The target was a YdhG-like domain-containing protein from Chloroflexota.

Target sequence: MTDKKIFTTIDEYISTFPGEIQAVLEKVRQTIRKAAPEAAETISYGIPTFNLNGKHLVFFAGWKHHLSLHPIPAGDEVFQQELSHYKRAKGTIQFPFDKPIPYDFVEQIVTLLQRESPEKER

Starting minibinder: SDKEILRRLKRVLKELKKMGVSDKALKKTKKAVKNVMKEVPGEDVKEQPEAIELQFELGDILLEGKKGITRKKAENLAVNVFANIFLN

Predicted starting complex, target first:
Amino acid sequence: MTDKKIFTTIDEYISTFPGEIQAVLEKVRQTIRKAAPEAAETISYGIPTFNLNGKHLVFFAGWKHHLSLHPIPAGDEVFQQELSHYKRAKGTIQFPFDKPIPYDFVEQIVTLLQRESPEKER
Amino acid sequence: SDKEILRRLKRVLKELKKMGVSDKALKKTKKAVKNVMKEVPGEDVKEQPEAIELQFELGDILLEGKKGITRKKAENLAVNVFANIFLN
């Protein structure tokens, strides 16, 4: 098998996108840092990752027309109702770049992921 | 094309077997790849968030299916498995 290049830092990853997208991804990064100040930045599975308590807390990735967050927390019924406004794939939520990115909702997602995180590594 | 993706899958499964990945994990890998292809045309998989979710699943499969592999090595192997199937 041929090995593929894996970025080593979130800075390196973000630098590969167009300038407008870099700003969005950087703000997502800072939003996650604000919501999870004890989480450590890394790259896992080739994408930006935040680890907390030895486990993967949240991943984000940029695509041509949207960004994605992984995973989706369970949350409560109010959260699920708000979530229903966004496009989903298995275990991911998508935020199109051509609409305002809901940074407050991103913060809520990360807060829920911390609350729901098991103590054992994933 | 889906035919080309499936040829690459067959090749990758043979290589994983040579690396000591269990037959159970090979079967799970095959199933996981085929399940994604039911939802998204194979040439489009790399452009979808399902690509990331598949890699998470592959990492778990490989972590359990190759004796002594570390979590980080299983994650990196999953990235390479995905790339050799869908990106070439």

All structures and effects on binding were computed from a model's view of the interface, not measured.

Trial 1 changed binder Phe56 to Met. In helix 3, the ring had rested against target Tyr45, Phe59 and His70. The result was a predicted loss. Met reached the same residues, but binder Glu53 lost its hydrogen bond to target His70. A flexible chain probably suited this aromatic patch less well than a flat ring.

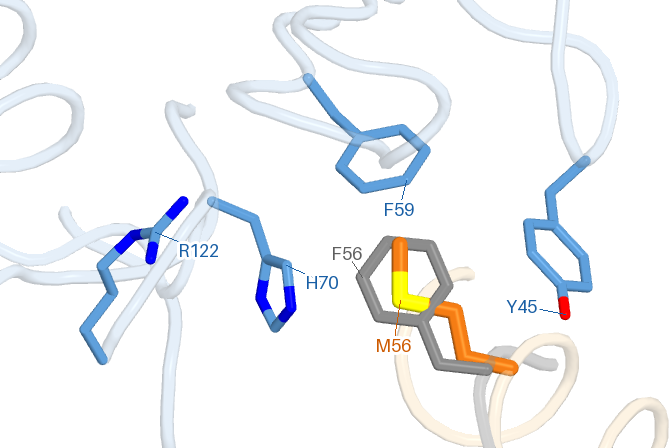
Phe56 to Met, with the old side chain gray, the new one orange, and target Tyr45, Phe59, His70 and Arg122 blue. Here and below, any dashes link polar atoms that lie close in one sampled model; a bond that most other predictions lack is treated as absent in the text.

Trial 2 combined Phe56 to Met with Ala83 to Asp, at a helix 4 position touching target Lys4. A loss was again predicted. Asp stayed against Lys4 without forming a salt bridge, so its charge apparently could not compensate for the missing ring.

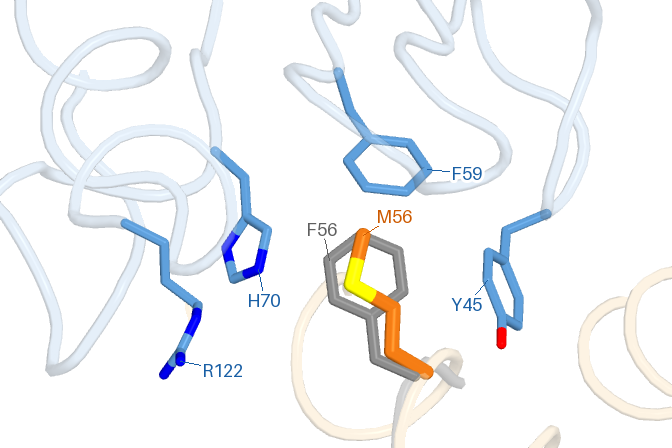
Phe56 to Met beside target Tyr45, Phe59 and His70.

Trial 3 changed Glu53 to Trp and Phe56 to Trp, both in helix 3. Besides bonding to target His70, Glu53 had lain along the target's Lys90, Gly91 and Thr92. The predicted loss was large. The binder could not be placed reliably, perhaps because two bulky indoles crowded this face.

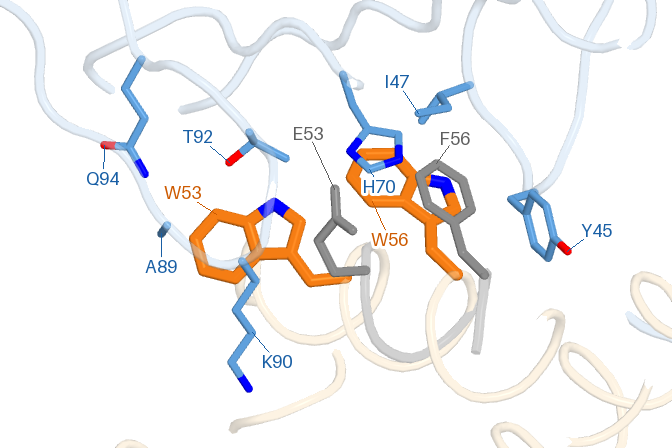
Glu53 to Trp and Phe56 to Trp near target Tyr45, His70 and Lys90.

Trial 4 tested Phe56 to Tyr alone, at the target's aromatic patch. This brought a large predicted loss and left the binding mode uncertain. Tyr adds only a hydroxyl, suggesting that the site lacked room or a polar partner at the ring's tip.

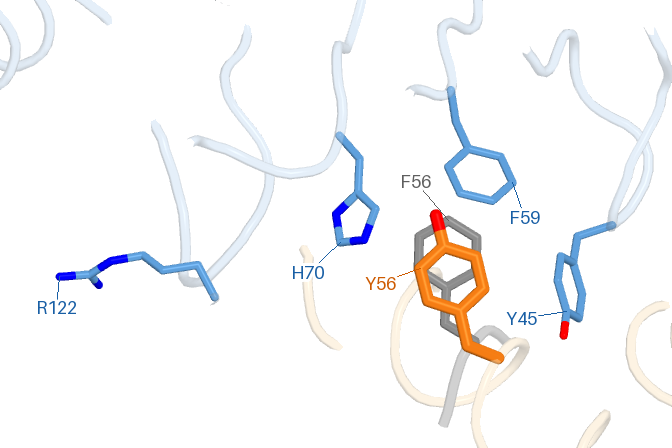
Phe56 to Tyr with target Tyr45, Phe59 and His70.

Trial 5 shortened Gln55 to Asn in helix 3, where Gln had only grazed target Tyr45. The model predicted a large loss and found no dependable arrangement for the complex. So faint a contact did not explain this, though Asn's poorer fit in helices may have mattered.

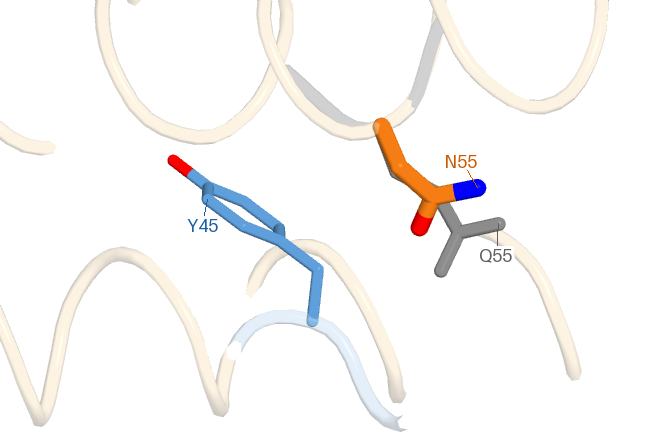
Gln55 to Asn near target Tyr45, overlaid on the earlier design's pose.

Trial 6 paired Glu15 to Ala with Glu53 to Thr. Glu15, in helix 1, had touched target Met1 and hydrogen-bonded to its backbone, while Glu53 had bonded to target His70. Together they gave a predicted loss. Ala scarcely reached Met1, and Thr kept only target Lys90. Either missing hydrogen bond could have contributed.

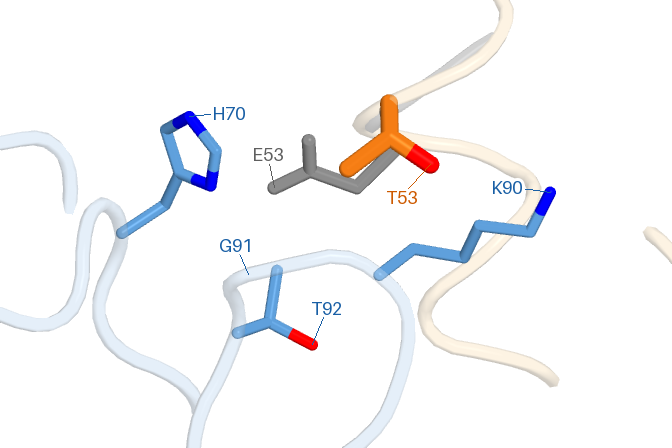
Glu53 to Thr with target His70, Lys90 and Thr92.

Trial 7 changed Lys46 to Met, in a loop skimming target Trp63, and Glu53 to Lys, beside target His70 and Lys90. A large predicted loss followed. Met remained peripheral, and the new Lys touched only Lys90. Neighbouring positive charges may have been costly, even though binder Glu39 gained a salt bridge to Lys90, but neither substitution was tested alone.

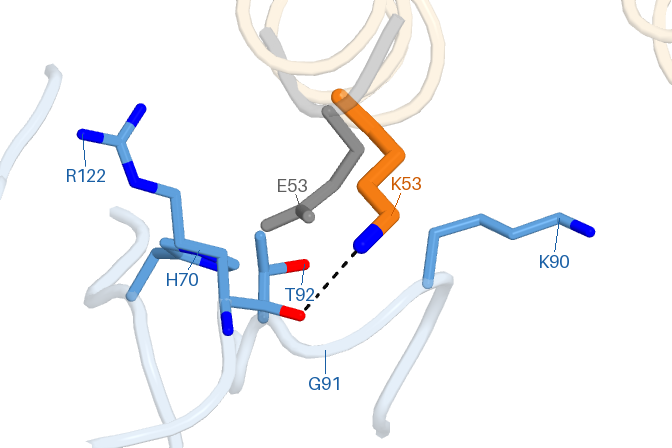
Glu53 to Lys near target His70, Lys90 and Arg122.

Trial 8 combined Val12 to Leu, in helix 1 against target Met1, with Phe56 to Met at the aromatic patch. The pair came out as a predicted loss. Leu kept the Met1 contact and binder Leu77 joined it, but this seemingly failed to offset removing the ring.

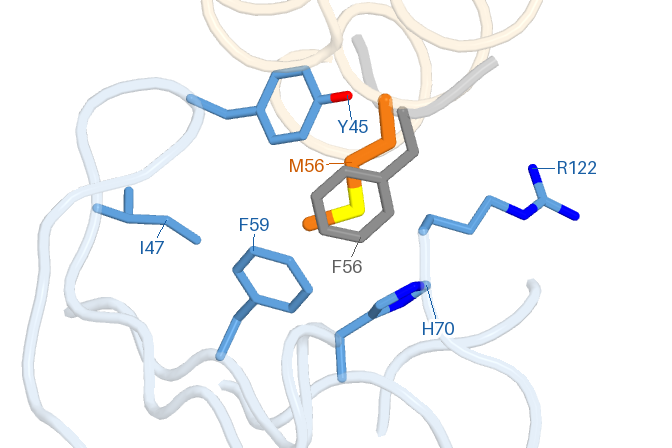
Phe56 to Met among target Tyr45, Ile47, Phe59 and His70.

Trial 9 changed Lys72 to Asp and Asn76 to Ala in helix 4. Lys had hydrogen-bonded to the backbone of target Ile43, and Asn had leaned on target Ile6. The prediction was a loss, leaving the starting design as the current lead. Neither replacement held a consistent contact, and binder Val79 also parted from Ile6, suggesting a looser seat for this helix.

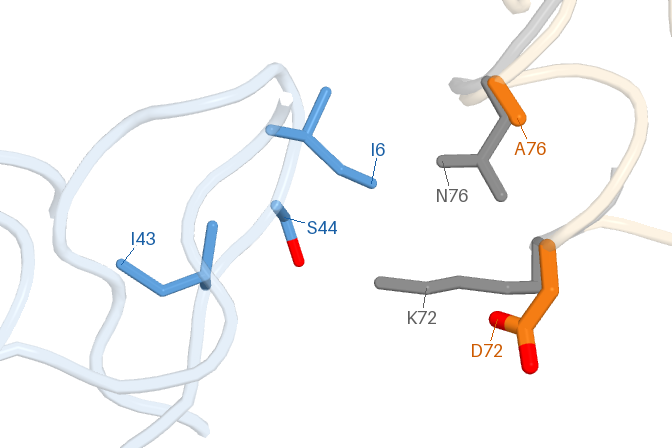
Lys72 to Asp and Asn76 to Ala with target Ile6, Ile43 and Ser44.

Trial 10 changed Ile52 to Leu and Glu53 to Ser in helix 3. Ile had touched target Ile47, Trp63 and His70, while Glu had spanned His70 and the target's Lys90 loop. This was a predicted gain, and both substitutions entered the current lead. Leu touched only Ile47 and Ser only Lys90, while binder Pro49 and Glu50 also settled against Lys90. The helix may have sat more comfortably, although the contacts did not clearly explain the gain and neither substitution could be credited separately.

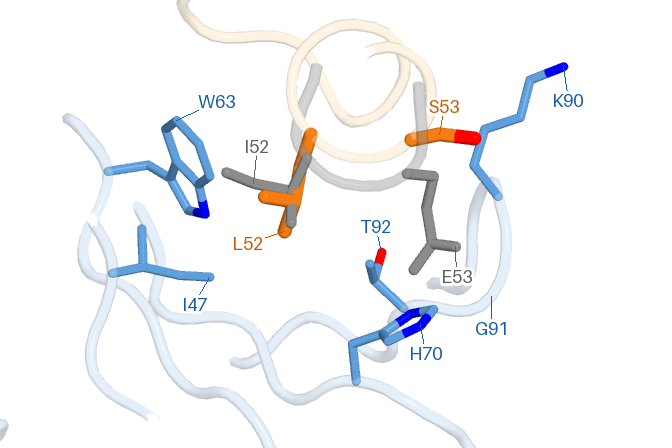
Ile52 to Leu and Glu53 to Ser with target Ile47, Trp63, His70 and Lys90.

Trial 11 introduced Leu16 to Phe in helix 1 and Glu75 to Tyr in helix 4. Leu had just brushed target Met1, whereas Glu had hydrogen-bonded to target Ser44 and His56 and lain against Tyr45. The outcome was a large predicted loss, with no trustworthy placement of the binder. Replacing a well-paired carboxylate with a ring was a plausible cause, though the added Phe could also have interfered.

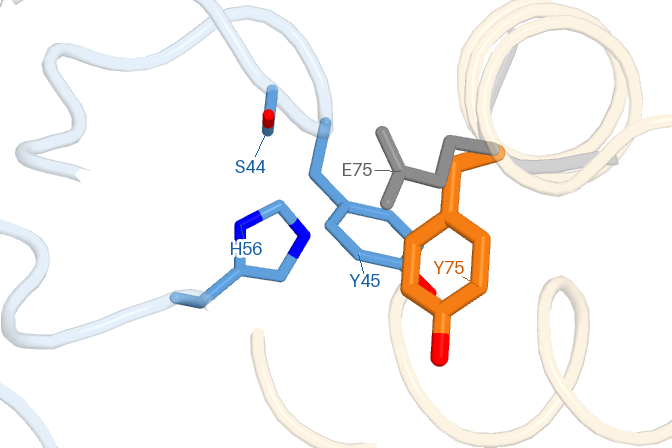
Glu75 to Tyr near target Ser44, Tyr45 and His56, overlaid on the earlier design's pose.

Trial 12 changed Glu15 to Met, where Glu had bonded to the backbone of target Met1, and Val79 to Asp, where helix 4 met target Ile6 and Tyr45. A large loss was predicted, and the complex's geometry became uncertain. Pressing a charge against those largely nonpolar side chains was probably unfavorable, and Met could not supply Glu's hydrogen bond.

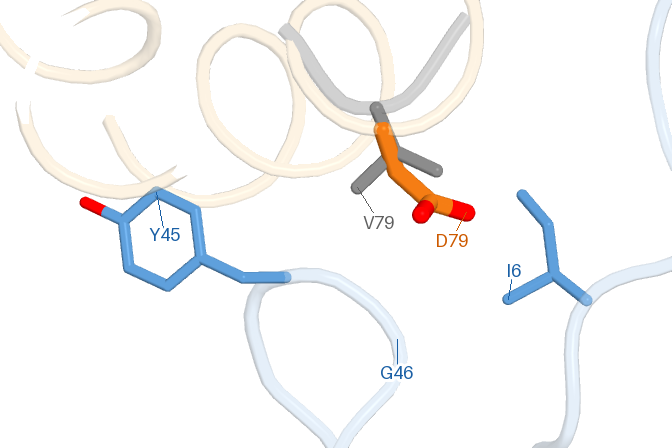
Val79 to Asp with target Ile6, Tyr45 and Gly46.

Trial 13 changed only Asn76 to Tyr, next to target Ile6. It produced a large predicted loss. Tyr kept Ile6 and also reached target Asp3, so the contacts offered no clear explanation. The ring may have been too bulky for the gap.

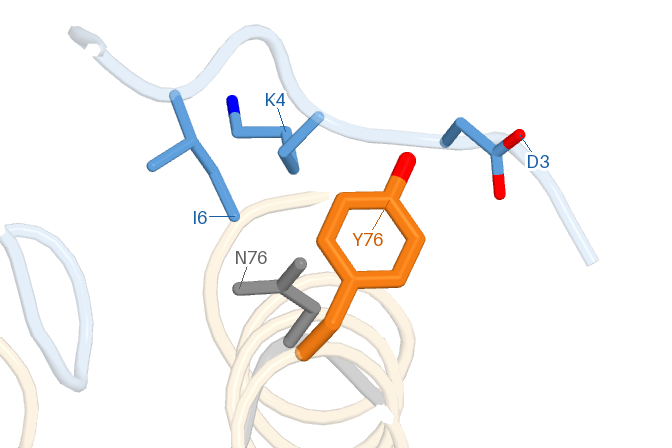
Asn76 to Tyr beside target Asp3, Lys4 and Ile6.

Trial 14 changed Val81 to Ile, at a helix 4 position touching target Met1. The model predicted a gain, and this variant became the current lead. Ile kept the Met1 contact, binder Glu47 reached target Trp63, and binder Ala78 regained target Tyr45. The extra carbon probably filled the space beside the nonpolar methionine more snugly.

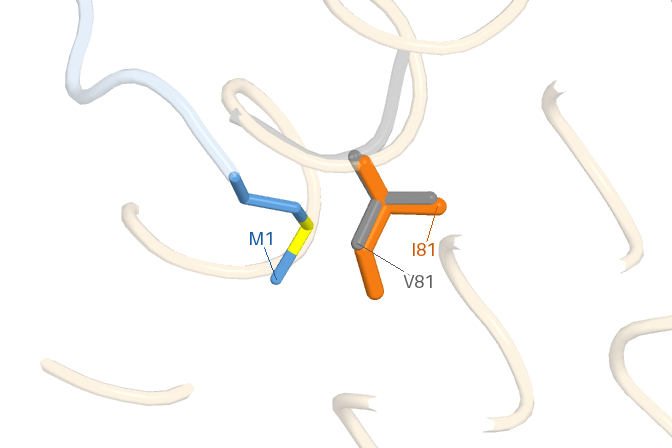
Val81 to Ile against target Met1.

Trial 15 paired Leu52 to Phe with Ala83 to Asp, replacing residues that had touched target Ile47 and Lys4, respectively. The predicted loss was large. Both contacts persisted and Phe added target Trp63, which left the result unexplained. Crowding by the ring or Asp's weak helix preference could have been responsible.

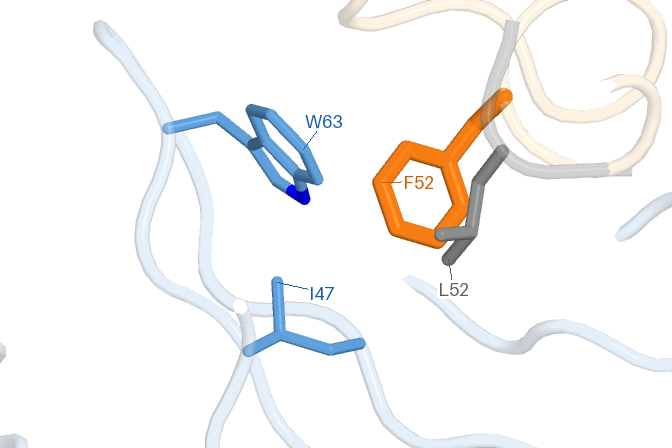
Leu52 to Phe with target Ile47 and Trp63.

Trial 16 changed Gly59 to Ile in helix 3 and Ile81 to Phe in helix 4. Gly had made only glancing contact with target Tyr45, and Ile81 had rested on target Met1. This gave a large predicted loss, with no well-defined complex. Gly may have left necessary room for Tyr45, or Phe may have overfilled the space by Met1.

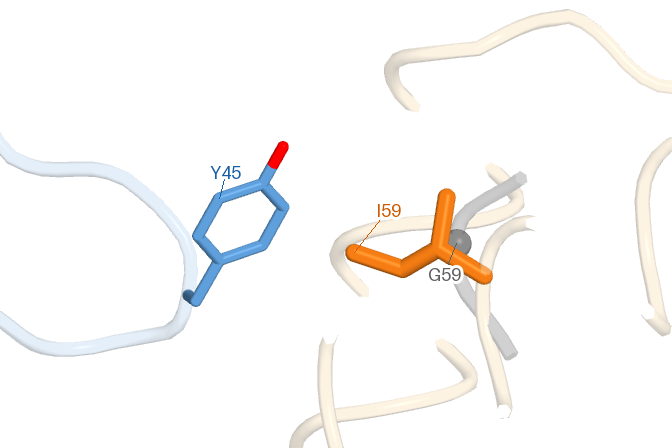
Gly59 to Ile beside target Tyr45.

The best design overall came from trial 14 and carried Ile52 to Leu, Glu53 to Ser and Val81 to Ile. It was a predicted gain over the start, with a confidently modelled interface.

Final sequence: SDKEILRRLKRVLKELKKMGVSDKALKKTKKAVKNVMKEVPGEDVKEQPEALSLQFELGDILLEGKKGITRKKAENLAVNIFANIFLN

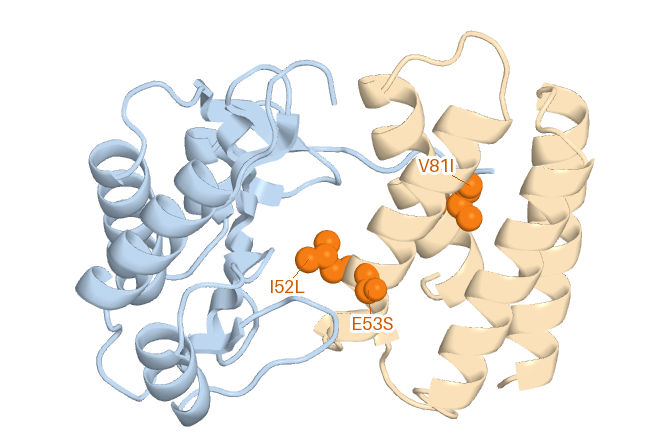
The final complex, with the target pale blue, the binder pale orange and the substituted side chains as orange spheres.

The predictions favored a binder that fitted helices 3 and 4 around target Tyr45 and gathered helices 1 and 4 around target Met1. In helix 3, they preferred Phe56 over Met or Tyr at the aromatic patch, and the pairing of aliphatic Leu52 with small Ser53 beside target Ile47 and Lys90. At target Met1, they preferred Ile81 to Val, with binder Val12, Glu15 and Asn84 completing the contact.

Along helix 4, the favored design kept nonpolar Val79 and compact Asn76 against target Ile6. Binder Glu75 hydrogen-bonded to target Ser44 and His56, while binder Lys72, Asn80 and Asn84 bonded to the target's backbone.

The predictions argued directly against Asn at binder position 55 and Tyr at 76. On the weaker evidence of paired substitutions, they also disfavored Lys at 53, Asp at 72, 79 or 83, bulk at 59, and aromatic rings at 52, 53, 75 or 81.